A binder for this site on a DUF2442 domain-containing protein from Gammaproteobacteria faces a mixed chemical problem. Exposed tryptophans and other oily side chains lie among acidic residues and loop backbone, so it must cover greasy patches without leaving polar groups stranded. All structures and binding effects described here are computed, and none has been measured.

The target sequence is MVITVKAAKYLENYRLSLVFDSGESGHVDLQDLVFKYDAASPLRDINYFKTFRLDEWATVIWDCGFDVSPETLYERATGKRVNWLQ

The starting design, a 91-residue minibinder, is LSRVQRLALSQLEKYLKLAKKKGASKKAIRQVEDIMKAVKRMGDDPAMAERIMRRMRKIGKKIDSKILKIGLRLAHSVFKDFFPDLPSLPQ

## Position 54

What happens when the binder's arginine 54, in helix 3, is changed to leucine? The variant is predicted to bind better and becomes the best design so far. Neither side chain makes steady contact with the target, so contacts do not explain the gain. Leucine may help the binder's own fold.

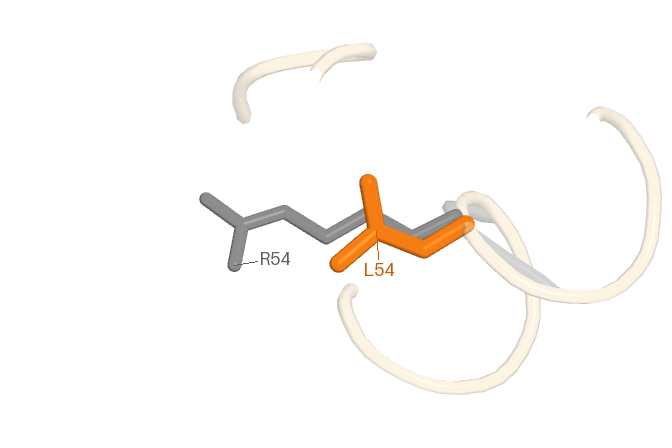
Arginine 54 to leucine, with the old side chain gray and the new one orange; target residues, blue in these close-ups, are too distant to appear. The close-ups each come from a single predicted structure, whose polar contacts are dashed; some don't hold up in repeat predictions, and the text doesn't count them.

## Positions 3 and 57

How does the binder fare with arginine 3 to glutamate and arginine 57 to histidine? Predicted affinity is lower, and both are dropped. Position 3, in helix 1, has no steady contact either way. In helix 3, His57 still lies against the target's Trp57 but replaces a salt bridge to its Asp55 with a hydrogen bond. The lost charge pairing may matter, though the mutations cannot be separated.

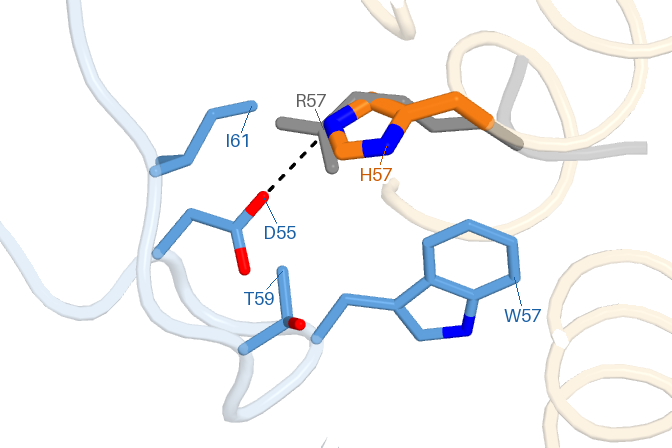
Arginine 57 to histidine, near the target's Asp55 and Trp57.

## Position 73

What does arginine 73 to valine do in helix 4? The modelled interface deteriorates sharply, and the variant cannot be placed reliably. Arg73 hydrogen-bonds to the backbone of the target's Ile3, rests against its Trp57 and Pro70, and forms a salt bridge with its Glu71. Short, nonpolar valine can supply neither the reach nor the charge, so arginine stays.

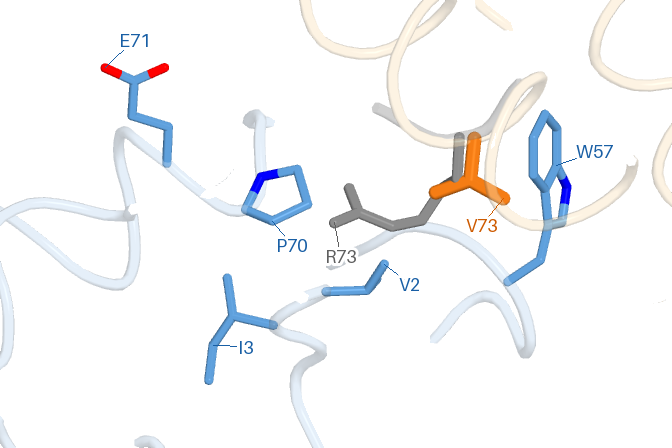
Arginine 73 to valine, among the target's Ile3, Trp57, Pro70 and Glu71.

## Positions 55 and 79

What follows from arginine 55 to glutamine, in helix 3, with phenylalanine 79 to leucine, in helix 4? The pair is predicted to boost binding, and both are carried forward. Neither position steadily touches the target, before or after. However, the binder's Leu74 now meets the target's Val2, and its Asp81 hydrogen-bonds to the target's Ser69 and Thr72. Helix 4 may settle differently, through either mutation or both.

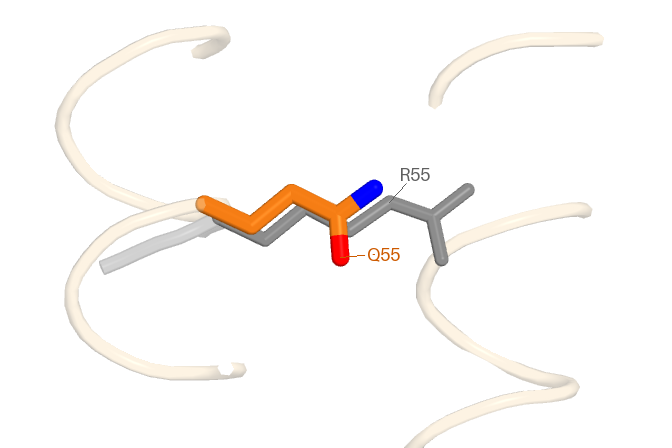
Arginine 55 to glutamine, with no target residue near enough to draw.

## Positions 10 and 89

Where do serine 10 to glutamate and leucine 89 to phenylalanine lead? This variant is predicted to bind worse and is set aside. Position 10, in helix 1, remains without steady contact. In the binder's tail, Phe89 covers the target's Ile61, Asp63 and Gly65 just as leucine does. Contacts shift elsewhere, with the binder's Asp85 losing a hydrogen bond to the backbone of the target's Asp38, but neither mutation can be singled out.

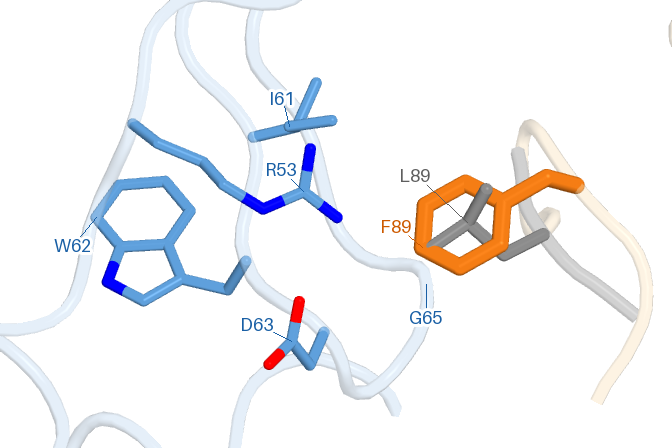
Leucine 89 to phenylalanine, beside the target's Ile61, Asp63 and Gly65.

## Position 76

What is the effect of histidine 76 to serine in helix 4? Predicted affinity is much lower, so histidine stays. Its ring lies against the target's Trp57, which little serine only grazes. The binder's tail also loses contacts with the target's Asp38 and Gly65, suggesting that the ring helps seat more than its own helix.

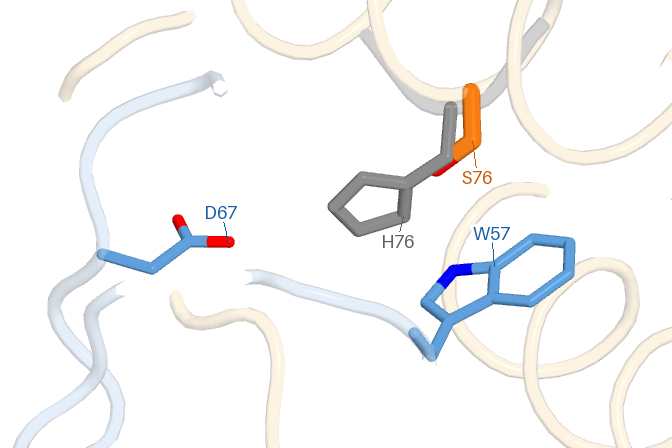
Histidine 76 to serine, near the target's Trp57 and Asp67.

## Position 7

How does helix 1 respond to leucine 7 to tyrosine? The mutation is strongly disfavored by the calculation and is discarded. Leu7 touches the target's Leu85, whereas tyrosine meets its Trp84. The binder's distant Gln91 also loses a hydrogen bond to the backbone of the target's Cys64, so the larger ring may nudge the whole binder.

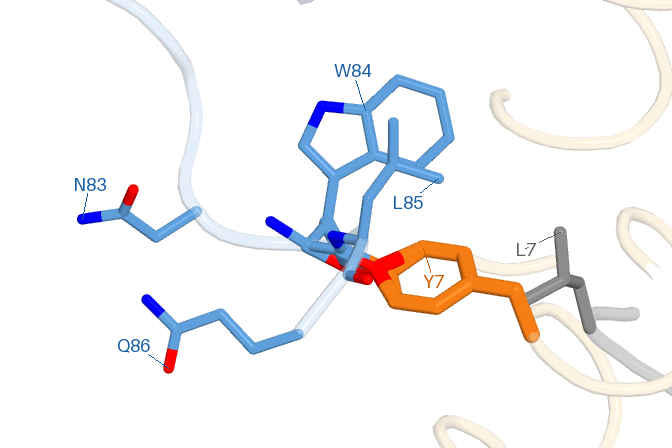
Leucine 7 to tyrosine, beside the target's Trp84 and Leu85.

## Positions 61 and 72

What comes of lysine 61 to arginine together with leucine 72 to glutamate? The modelled interface deteriorates badly, with no dependable binding arrangement, and neither is kept. Lys61, in helix 3, lies against the target's Glu56, while Leu72, in helix 4, only brushes its Trp57. Arginine preserves a charge, but glutamate puts one in place of an oily group, making it the likelier, though unproven, cause.

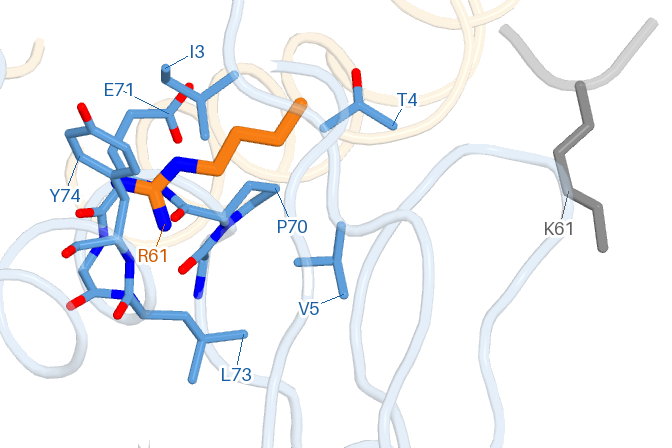
Lysine 61 to arginine, laid onto the earlier design's pose, with target residues including Ile3, Pro70 and Glu71.

## Position 88

What happens in the tail with serine 88 to glycine? The variant is predicted to bind far worse, and serine is retained. The backbone hydrogen bond to the target's Gly65 survives, but the bond to its Asp67 goes with the hydroxyl. The binder's Arg57 gains a salt bridge to that aspartate, apparently without compensating. Glycine may also loosen the tail.

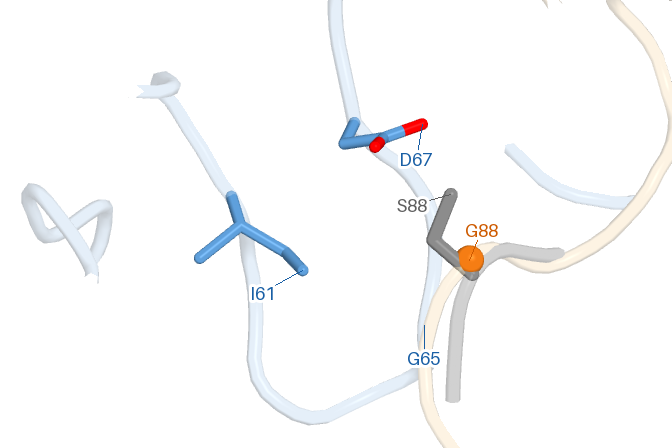
Serine 88 to glycine, near the target's Gly65 and Asp67.

## Position 57

How does arginine 57 to proline play out? It is predicted to diminish binding greatly, leaving the binder's placement uncertain, and is dropped. Proline cannot reproduce arginine's salt bridge to the target's Asp55 and is poorly shaped to reach its Trp57. Lacking a backbone NH, it probably disrupts helix 3 too.

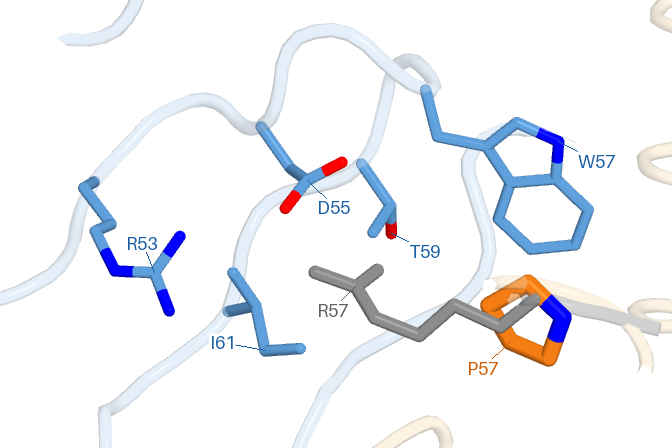
Arginine 57 to proline, laid onto the earlier design's pose, near the target's Asp55 and Trp57.

## Position 73 with lysine

What about arginine 73 to lysine, which keeps the positive charge? Predicted affinity is lower, though less drastically than with valine, and arginine stays. Lysine retains contact with the target's Trp57 but loses its Ile3, Pro70 and Glu71. Arginine's broad, flat guanidinium group seems able to bridge partners that a single amine cannot.

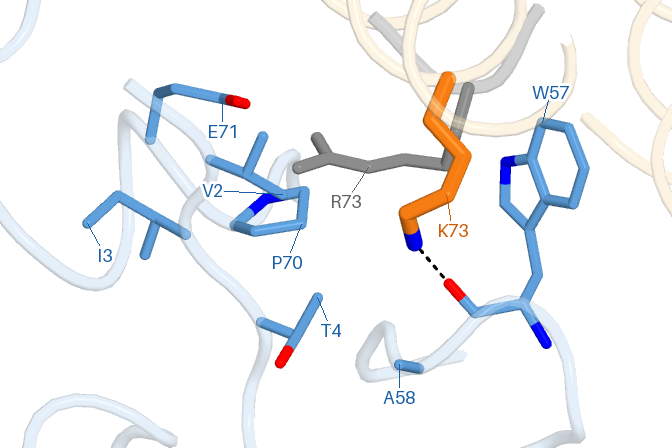
Arginine 73 to lysine, among the target's Ile3, Trp57, Pro70 and Glu71.

## Position 73 with glutamine

And what does arginine 73 to glutamine do? The calculation disfavors it heavily, so it is not kept. Like lysine, glutamine holds on only to the target's Trp57, but it is shorter and neutral. Taken with valine, these variants suggest that length and positive charge help here, and that arginine's shape adds more.

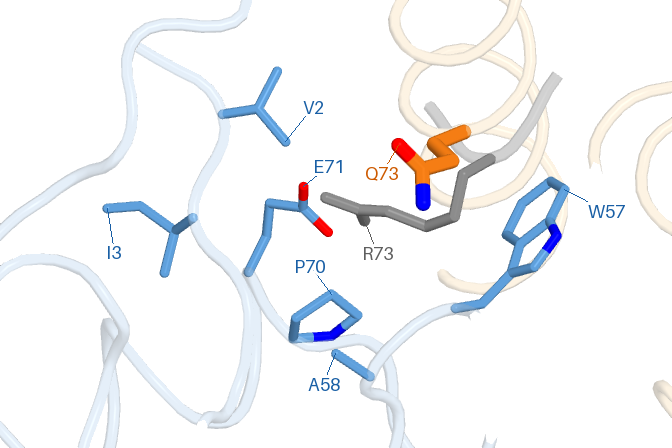
Arginine 73 to glutamine, near the target's Trp57, Pro70 and Glu71.

## Position 11

What results from glutamine 11 to glutamate in helix 1? The modelled interface improves, and this becomes the best design so far. Glutamate stays against the target's Trp84, while it and the binder's Leu7 both let go of the target's Leu85. The binder's Asp81 now touches both target residues and hydrogen-bonds to the tryptophan. The gain may come from this rearrangement, since the new charge forms no salt bridge with the target.

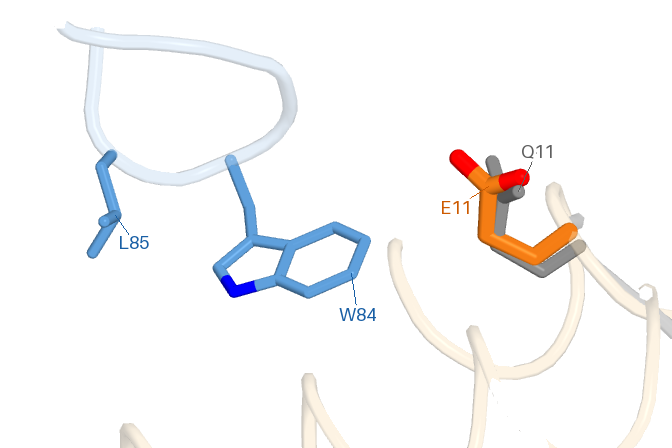
Glutamine 11 to glutamate, beside the target's Trp84 and Leu85.

## Position 76 with lysine

How does the design take histidine 76 to lysine? It is predicted to bind much worse, no trustworthy complex emerges, and histidine remains. Lysine has the length that serine lacks, but neither offers a flat face to the target's Trp57. A ring seems to suit this spot.

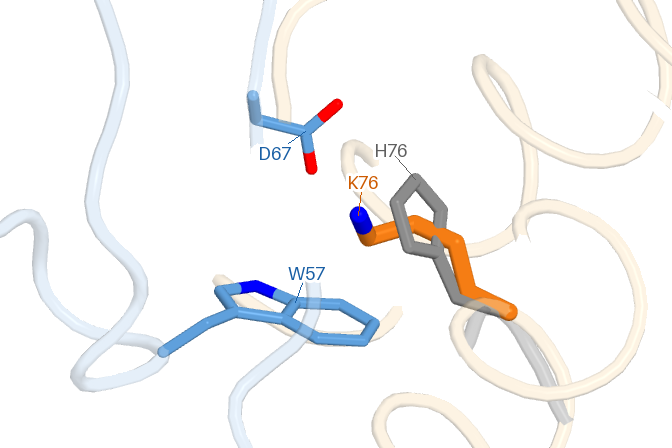
Histidine 76 to lysine, laid onto the earlier design's pose, near the target's Trp57 and Asp67.

## Positions 84 and 91

What do proline 84 to valine and glutamine 91 to glutamate do to the tail? Together they are predicted to diminish binding severely, leaving the docking unresolved, and both are discarded. Pro84 rests against the target's Tyr37, and Gln91 hydrogen-bonds to the backbone of its Cys64. Valine relaxes the loop, while glutamate adds charge near acidic target residues; either could be responsible.

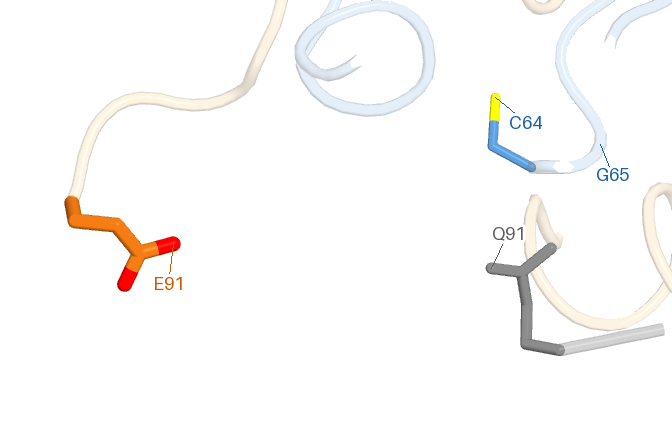
Glutamine 91 to glutamate, laid onto the earlier design's pose, beside the target's Cys64 and Gly65.

## Position 77

What follows serine 77 to lysine in helix 4? Predicted affinity is far lower, so serine stays. Ser77 hydrogen-bonds to the target's Glu71 and touches its Trp84. Lysine lies against the target's Ser69 and Glu71 without forming a salt bridge, and the binder's Asp81 loses its bonds to the target's Ser69 and Thr72. The space is probably too tight for a long side chain.

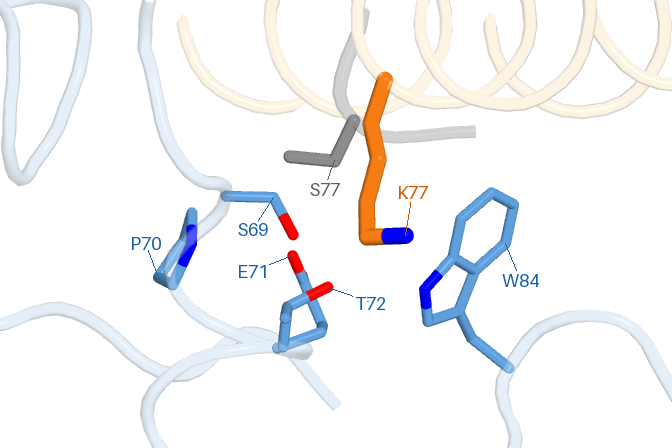
Serine 77 to lysine, among the target's Ser69, Glu71, Thr72 and Trp84.

## Position 15

Where does tyrosine 15 to arginine, in helix 1, leave the design? The modelled interface deteriorates markedly, and the mutation is dropped. Both side chains merely skim the target's Val2, so direct contacts explain little. The binder's Asp81 loses its hold on the target's Trp84, hinting that tyrosine helps position helix 4.

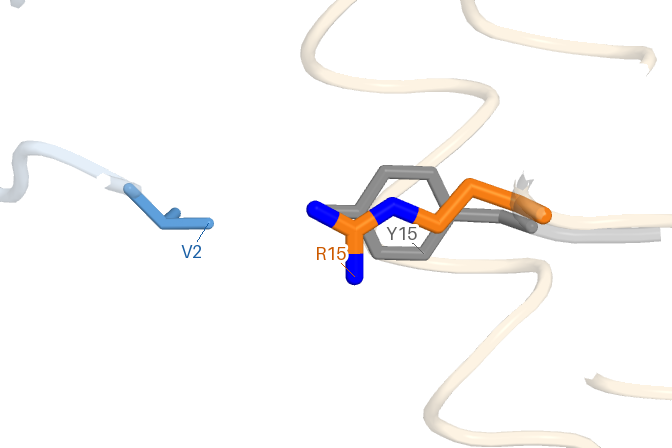
Tyrosine 15 to arginine, near the target's Val2.

## Position 72

What does leucine 72 to arginine do on its own? It is strongly disfavored by the calculation, yields no credible placement, and is not kept. Leucine's contact with the target's Trp57 is too light to explain this readily. Variants with either charge here fare badly, so leucine may support the binder's core, although glutamate appears only alongside another mutation.

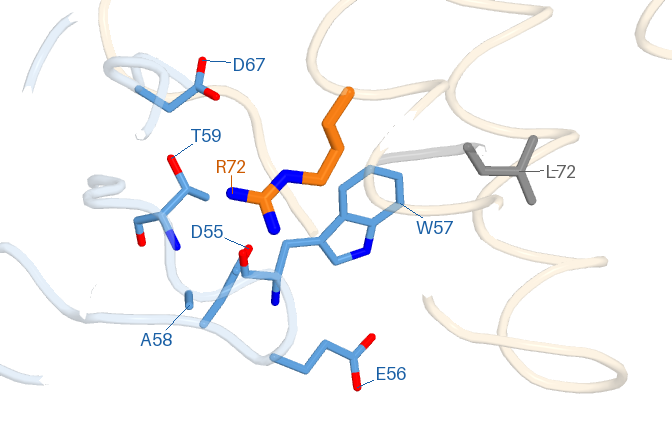
Leucine 72 to arginine, laid onto the earlier design's pose, near the target's Asp55, Glu56 and Trp57.

## Position 78

What is the effect of valine 78 to alanine in helix 4? The variant is predicted to bind far worse, and valine stays. Alanine still touches the target's Trp84, but the binder's Asp81 loses its hydrogen bond to that residue and its contact with the target's Leu85. Valine's bulk probably holds this patch in shape.

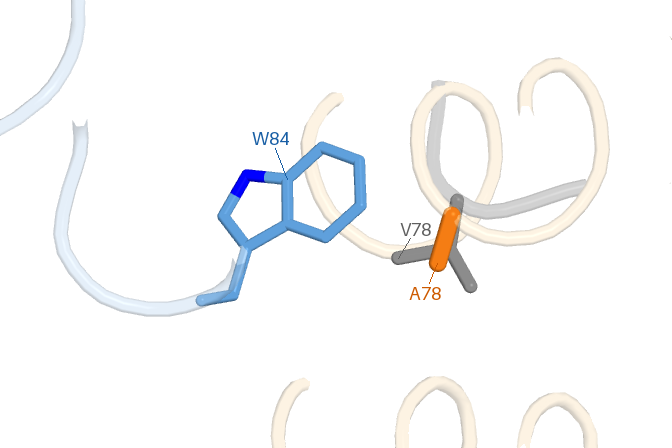
Valine 78 to alanine, against the target's Trp84.

## The design as a whole

The best design overall carries glutamine 11 to glutamate, arginine 54 to leucine, arginine 55 to glutamine and phenylalanine 79 to leucine. It is predicted to bind far better than the start, with a confidently modelled interface.

Its sequence is LSRVQRLALSELEKYLKLAKKKGASKKAIRQVEDIMKAVKRMGDDPAMAERIMLQMRKIGKKIDSKILKIGLRLAHSVLKDFFPDLPSLPQ

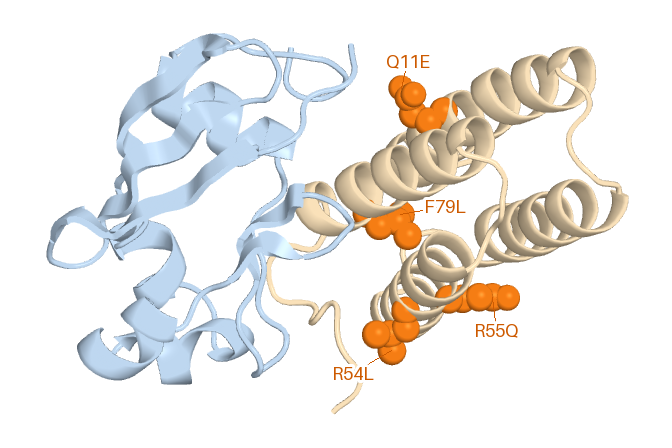
The final complex, with the target pale blue, the binder pale orange and side chains that differ from the start as orange spheres.

The predictions favor a binder whose helix 4 engages both Trp57 and Trp84 of the target. On the binder, that means arginine at 73 to span the target's Ile3 backbone, Pro70 and Glu71, a histidine ring at 76, a small hydrogen-bonding serine at 77 and valine's bulk at 78. Asp81 adds hydrogen bonds to the target's Ser69, Thr72 and Trp84, and Lys80 pairs with its Asp67.

Around that helix, the calculations favor the binder's Arg57 facing the target's Asp55, Ser88 bonding to its Asp67, and Leu7 and Glu11 beside its Trp84. They argue against shrinking the side chains that meet the tryptophans, enlarging positions 7 or 77, charging position 72, putting arginine at 15 or placing proline in helix 3. The predicted gains come from one conservative mutation at the interface and from positions with no steady target contact, so the favored approach is to preserve the anchors and adjust their surroundings.